Student: The target is a 2Fe-2S Rieske-type ferredoxin from Methanocella.

Target sequence: MVYTKVAKTADIQPGTIKGFVIDGKKIAVANVDGQFFSIEDSCPHQKQPLSQGMMMGNVVMCLYHGYRVDLTTGESLNTANERVKTYPAKVEGDDILIDV

Starting nanobody: QVQLVETGGGLVQAGGSLRLSCVASGGTSIIITVGWFRQAPGKERDFVAGIFIGLGNTYYQDSVKGRFTISRDNAKNTVYLQMNSLKPEDTAVYYCKAVIYSDSSGVYNDDVWGRGTLVTVSS

A model of the two together, with the target as the first chain:
Amino acid sequence: MVYTKVAKTADIQPGTIKGFVIDGKKIAVANVDGQFFSIEDSCPHQKQPLSQGMMMGNVVMCLYHGYRVDLTTGESLNTANERVKTYPAKVEGDDILIDV
Amino acid sequence: QVQLVETGGGLVQAGGSLRLSCVASGGTSIIITVGWFRQAPGKERDFVAGIFIGLGNTYYQDSVKGRFTISRDNAKNTVYLQMNSLKPEDTAVYYCKAVIYSDSSGVYNDDVWGRGTLVTVSS
């Protein structure tokens, strides 16, 4: 398990999601009420980046097709038993770290 | 740096209408999506409506669907929120947010917030 610093905590405000390229992978990092979660930045349909979507609490909605994902679990709210890959995230000091 | 400025807020009686504008200026970044959010006193910022600029797809929070319309004028770098049939519970500071293509420090999709415009709906 290898944690990589991706941003400072101040760079991703509550209710905000950003797209990063880390080790060749597209990863979305979201601040949900002061806690950081990271998921594969790809909607399962057309691989549209979820980081281009809009957050509603712990959910992100892709505006391409209205697909919704729970940021804390990676679970689809549209399709049963469908998930987006999640990556462990933690905060050390002011740094957000992700196990990619 | 892209900057967003909201205008069009104000005081209106219940049942009335307002049109908010979100004007993007500065920078050369491509704007991908724009959303309207609102924050009532003591509450968290809630999603209201969003638009995918390229395709024009729109989405609305259930409580505003049928009353609010988000639209765009790409030539003016402006997104609008037409608010009809306003209710006292629509009272909030309304913010626009844009997701932009960014090319810095490993970030490729980044967000920008406007400063907000106050909408007060009196009963």

Tutor: The structures are predictions, and every binding outcome is inferred from them rather than measured.

Student: Numbering sequentially along each chain, what does Thr33Ser in the nanobody's CDR1 do?

Tutor: It is predicted to diminish binding sharply. Thr33 hydrogen-bonds to the backbone of target Gln52 and packs against that residue and Leu63. Serine keeps the hydroxyl but yields no reliable pose, suggesting that threonine's methyl helps seat it.

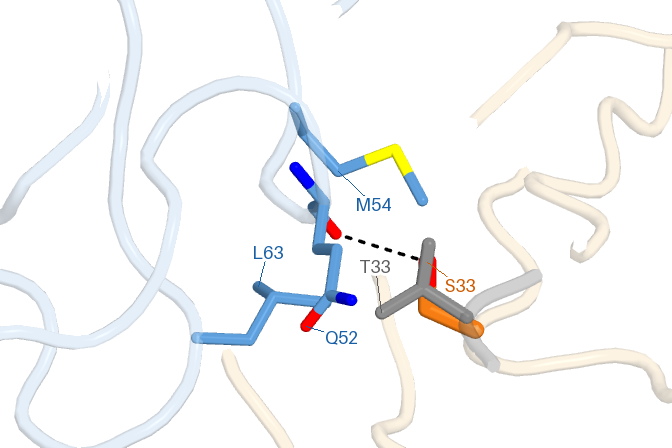
Thr33Ser beside target Gln52, Met54 and Leu63, with the old side chain gray, the new one orange and target residues blue. Only one of the repeated predictions is pictured each time, with dashes for its possible hydrogen bonds; the discussion ignores those that don't recur across predictions.

Student: And Tyr108Ile, in CDR3?

Tutor: Predicted binding diminishes greatly. Tyr108 pairs backbones with target Gly19, lies against Gly19, Phe20, Val21 and Lys26, and hydrogen-bonds to Asp41. With isoleucine the docking is uncertain; a short, branched side chain may fit this site poorly.

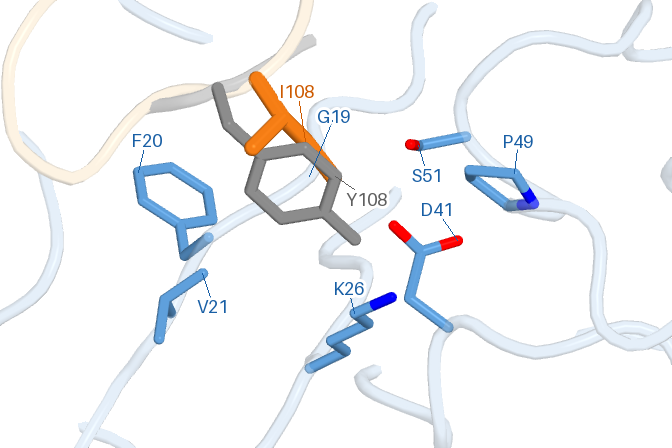
Tyr108Ile with target Gly19, Phe20, Val21, Lys26 and Asp41.

Student: What about Asp111Gly, further along that loop?

Tutor: This swap is also predicted to diminish binding severely. Asp111 rests against target Thr16, whereas the glycine variant has no dependable placement. Removing the side chain may both cost that contact and loosen the loop.

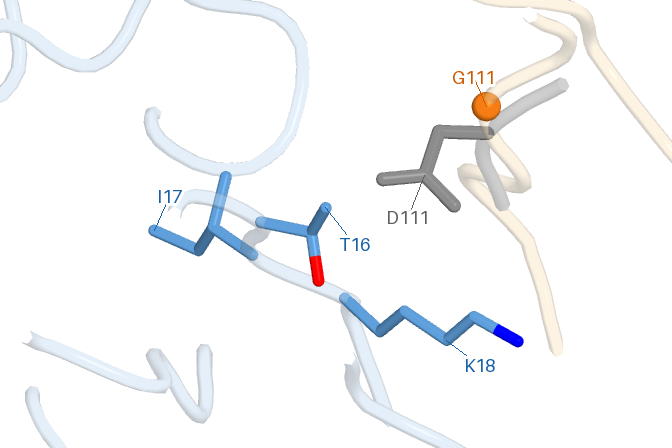
Asp111Gly near target Thr16, Ile17 and Lys18.

Student: How does Asn109Phe fare?

Tutor: It is expected to diminish binding by a wide margin. Asn109 pairs backbones with target Gly19 and hydrogen-bonds to Ser51. Phenylalanine's side chain cannot form such bonds, which may matter, but no trustworthy pose emerges to show it.

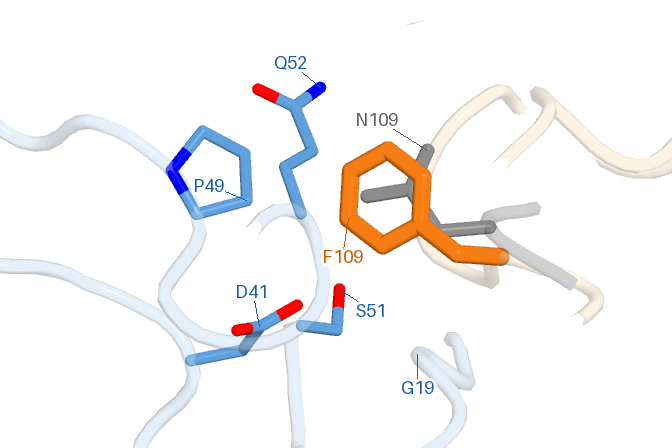
Asn109Phe, laid onto the earlier design's pose, near target Gly19, Pro49, Ser51 and Gln52.

Student: What happens with Tyr108Ala?

Tutor: Binding is predicted to diminish steeply, so the starting design remains the current lead. Alanine could still pair backbones with target Gly19, but it is probably too small to cover Phe20 and Val21, and its docking is unresolved.

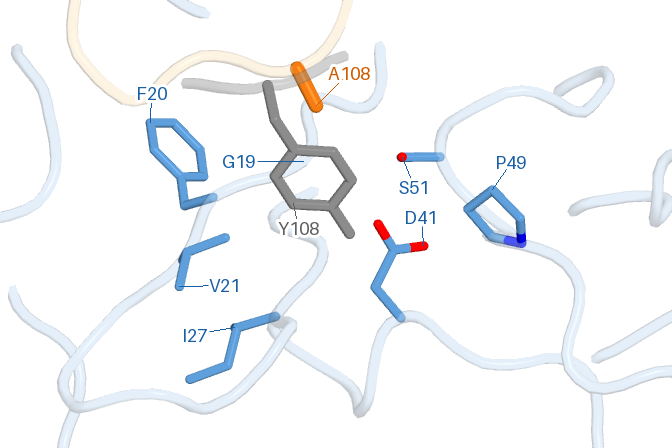
Tyr108Ala with target Gly19, Phe20, Val21 and Asp41.

Student: What does Gly106Asn do, also in CDR3?

Tutor: It is predicted to boost binding, and this variant becomes the current lead. Both residues make the same backbone hydrogen bond with target Val21, while binder Asn109 gains a bond to the backbone of target Gly19. Replacing flexible glycine may steady the loop along the target's strand.

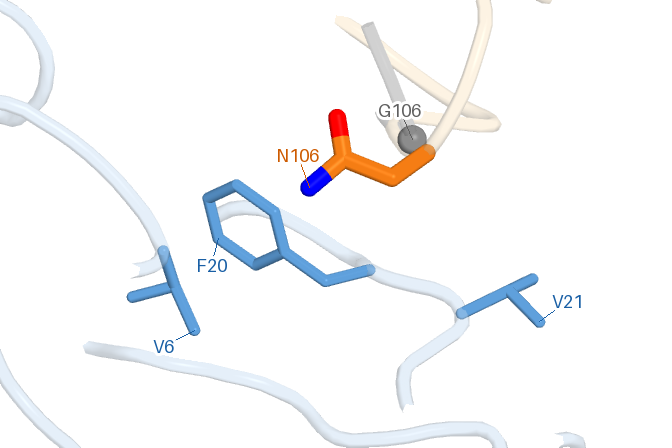
Gly106Asn beside target Val6, Phe20 and Val21.

Student: On that lead, what about Asn57Tyr in CDR2?

Tutor: The prediction is that binding diminishes markedly. Asn57 hydrogen-bonds to the backbone of target Tyr64, while tyrosine only packs against that residue. Binder Thr33 also loses its bond to target Gln52. New packing on target Lys18 and Thr16 apparently cannot make up for the lost bonds.

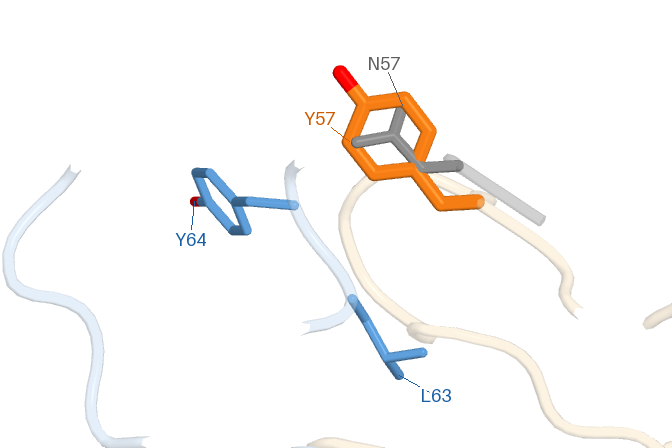
Asn57Tyr next to target Leu63 and Tyr64.

Student: And Tyr101Asp, in CDR3?

Tutor: Predicted binding is essentially unchanged, so the swap is not kept. Neither residue touches the target consistently, which probably explains the tolerance. Contacts added elsewhere, including a bond from binder Tyr59 to the backbone of target His65, bring no clear benefit.

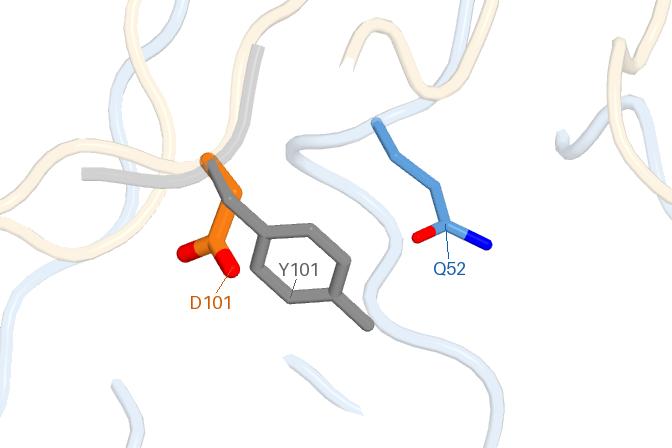
Ile-free space aside, Tyr101Asp is shown with target Gln52.

Student: What does Ile32Asp do in CDR1?

Tutor: It is predicted to diminish binding drastically. Ile32 packs against target Gln52, and the aspartate variant lacks a convincing pose. Aspartate offers less nonpolar surface, and its charge may be costly to shield from water.

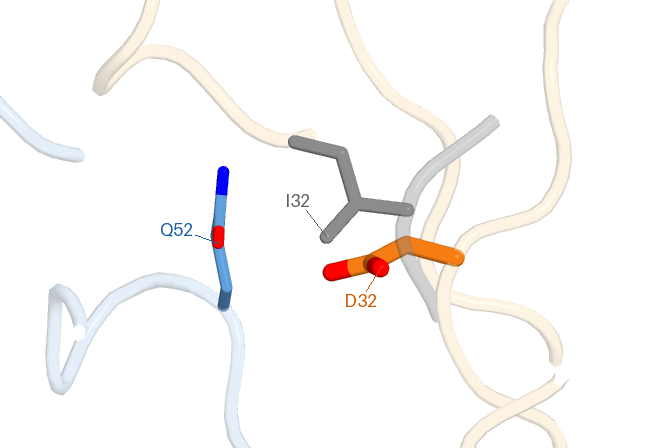
Ile32Asp beside target Gln52.

Student: How about Asn109Tyr?

Tutor: Binding is expected to hold about level, and the current lead stays. Asparagine's bond to target Ser51 gives way to ring packing on Pro49, Ser51 and Gln52, with the backbone paired to Gly19. Binder Tyr108 meanwhile loses contact with target Pro49. Evidently a ring can fit, and the gains and losses may balance.

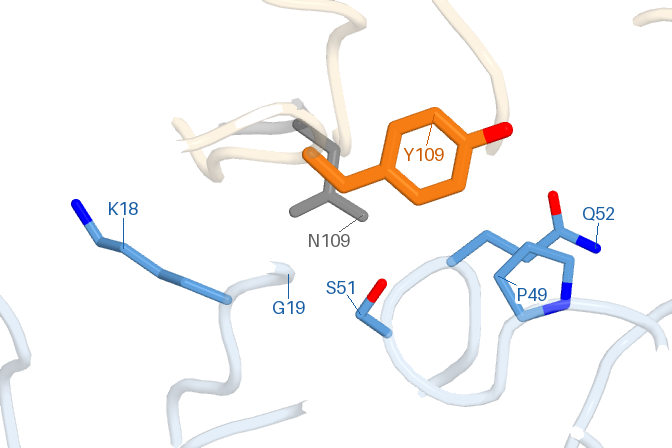
Asn109Tyr among target Gly19, Pro49, Ser51 and Gln52.

Student: What comes of Asn57Lys?

Tutor: That swap is predicted to diminish binding, though less than tyrosine does. Lysine merely grazes target Leu63 and Tyr64, without asparagine's bond to the Tyr64 backbone. Both replacements lose that bond, suggesting that the short amide has the reach this target loop needs.

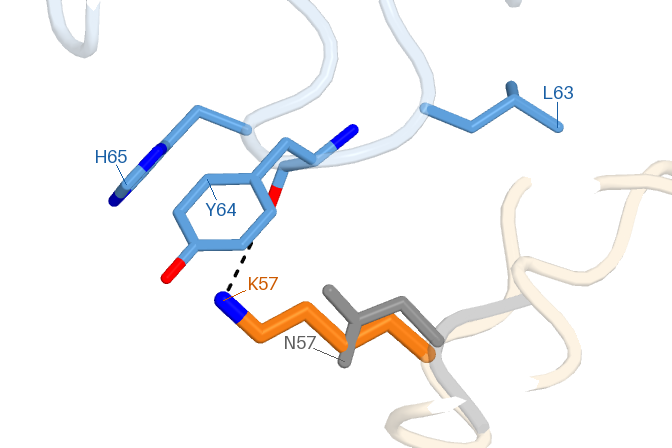
Asn57Lys near target Leu63, Tyr64 and His65.

Student: And Asp111Asn?

Tutor: A boost in binding is predicted, so it joins Gly106Asn in the current lead. By this stage Asp111 only brushes target Thr16 and Ile17. Asparagine packs on Thr16 and hydrogen-bonds to the Ile17 backbone, while binder Asp110 gains packing on target Lys18. Unlike aspartate, the amide can donate a hydrogen bond, a plausible advantage beside an exposed backbone.

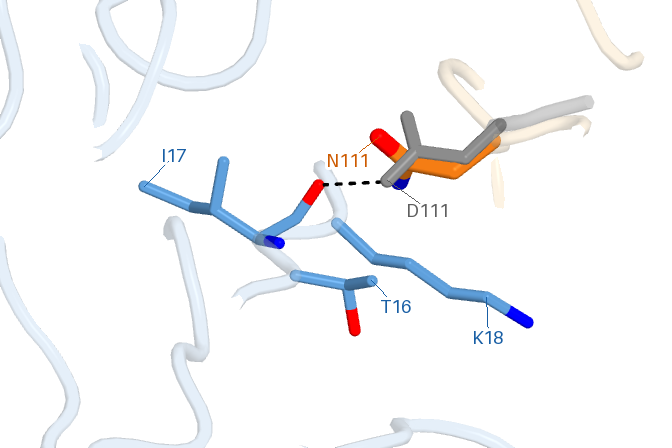
Asp111Asn with target Thr16, Ile17 and Lys18.

Student: What does Phe52Leu do in CDR2?

Tutor: It is predicted to boost binding and is carried into the current lead. Leucine packs on target Leu63 and Tyr64, just as phenylalanine does. Binder Asn57 gains a bond to the Leu63 backbone, and binder Asn109 pairs backbones with target Gly19, though binder Thr33 stops packing on target Gln52. The smaller side chain may let its neighbors settle more snugly.

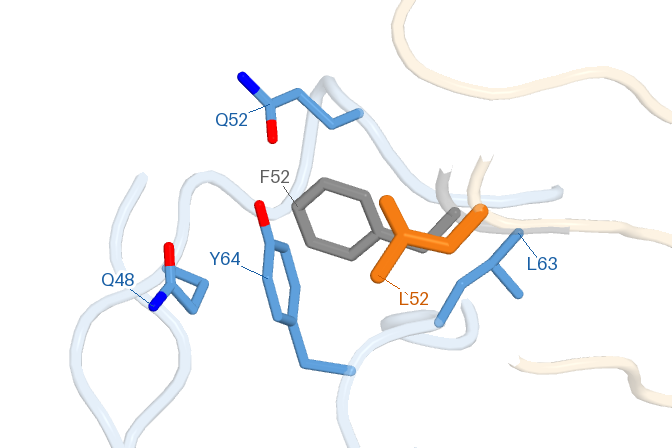
Phe52Leu beside target Gln52, Leu63 and Tyr64.

Student: What about Lys97Ser, at the base of CDR3?

Tutor: No real change in binding is predicted, and lysine stays. It has only glancing contact with target Gly53 and Met54, and serine has no lasting contact. Binder Asn111 loses its bond to target Ile17 too, so that bond alone may not explain the earlier gain.

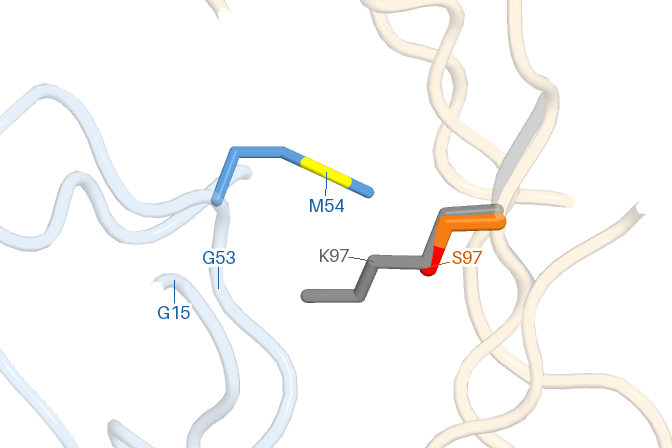
Lys97Ser near target Gly15, Gly53 and Met54.

Student: How does Asn109Phe fare on the current lead?

Tutor: It is again predicted to diminish binding, less severely this time. The backbone still pairs with target Gly19, and the ring packs on Pro49, Ser51 and Gln52, but the bond to Ser51 is gone. Tyrosine makes the same contacts without a penalty on an earlier lead, so contacts don't explain the difference; some side-chain polarity may help.

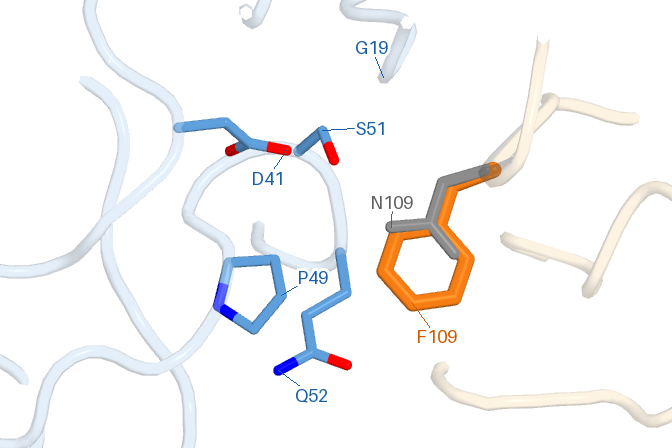
Asn109Phe among target Gly19, Pro49, Ser51 and Gln52.

Student: And Tyr108Gln?

Tutor: Predicted binding stays much the same, so tyrosine is retained. Glutamine keeps the backbone pairing with target Gly19 and the packing on Gly19, Phe20 and Val21, but loses Lys26 and Asp41, while neighboring contacts rearrange. On this lead, then, the ring and the Asp41 bond look dispensable. Length with a polar tip may be what matters, although isoleucine and alanine were tried only on the starting design.

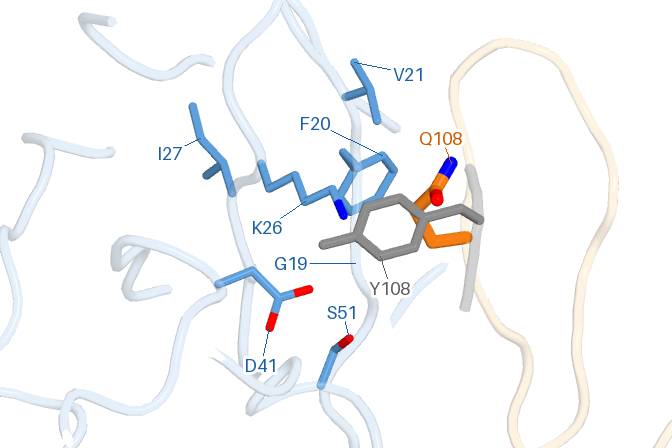
Tyr108Gln with target Gly19, Phe20, Val21, Lys26 and Asp41.

Student: Which design is best overall?

Tutor: The one carrying Phe52Leu+Gly106Asn+Asp111Asn. It is predicted to boost binding greatly over the start, with a confidently modelled interface.

Final nanobody: QVQLVETGGGLVQAGGSLRLSCVASGGTSIIITVGWFRQAPGKERDFVAGILIGLGNTYYQDSVKGRFTISRDNAKNTVYLQMNSLKPEDTAVYYCKAVIYSDSSNVYNDNVWGRGTLVTVSS

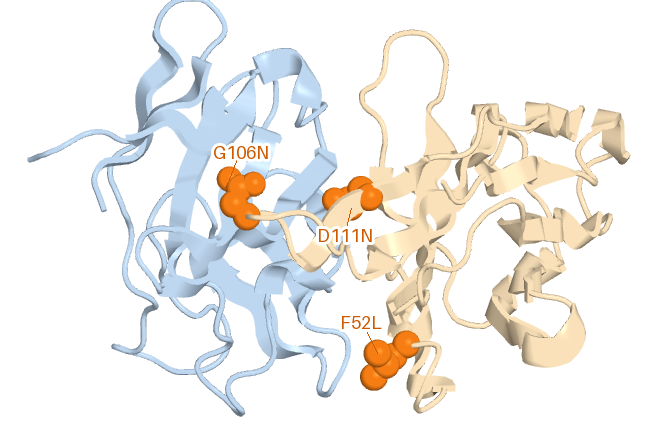
The final complex, with the target pale blue, the binder pale orange and side chains that differ from the start as orange spheres.

Student: So what does this target want from a binder?

Tutor: The predictions favor a CDR3 that runs along the target strand from Thr16 to Val21, pairing backbones through binder positions 106, 108 and 109. Asparagine suits 106, 109 and 111, tyrosine is tolerated at 109, and 108 takes tyrosine or glutamine. Binder Asp110 forms a salt bridge with target Lys18.

Around target Gln52, Leu63 and Tyr64, they favor nonpolar Ile32, methyl-bearing Thr33, leucine over phenylalanine at 52, and Asn57 to bond with the backbone. Binder Tyr59 grips the same target loop, and framework Phe37 and Phe47 cover a methionine patch around target Met54, though these positions and Asp110 go untested.

Binder positions 97 and 101 appear tolerant. The predictions argue against serine at 33, aspartate at 32, tyrosine or lysine at 57, alanine or isoleucine at 108, phenylalanine at 109 and glycine at 111.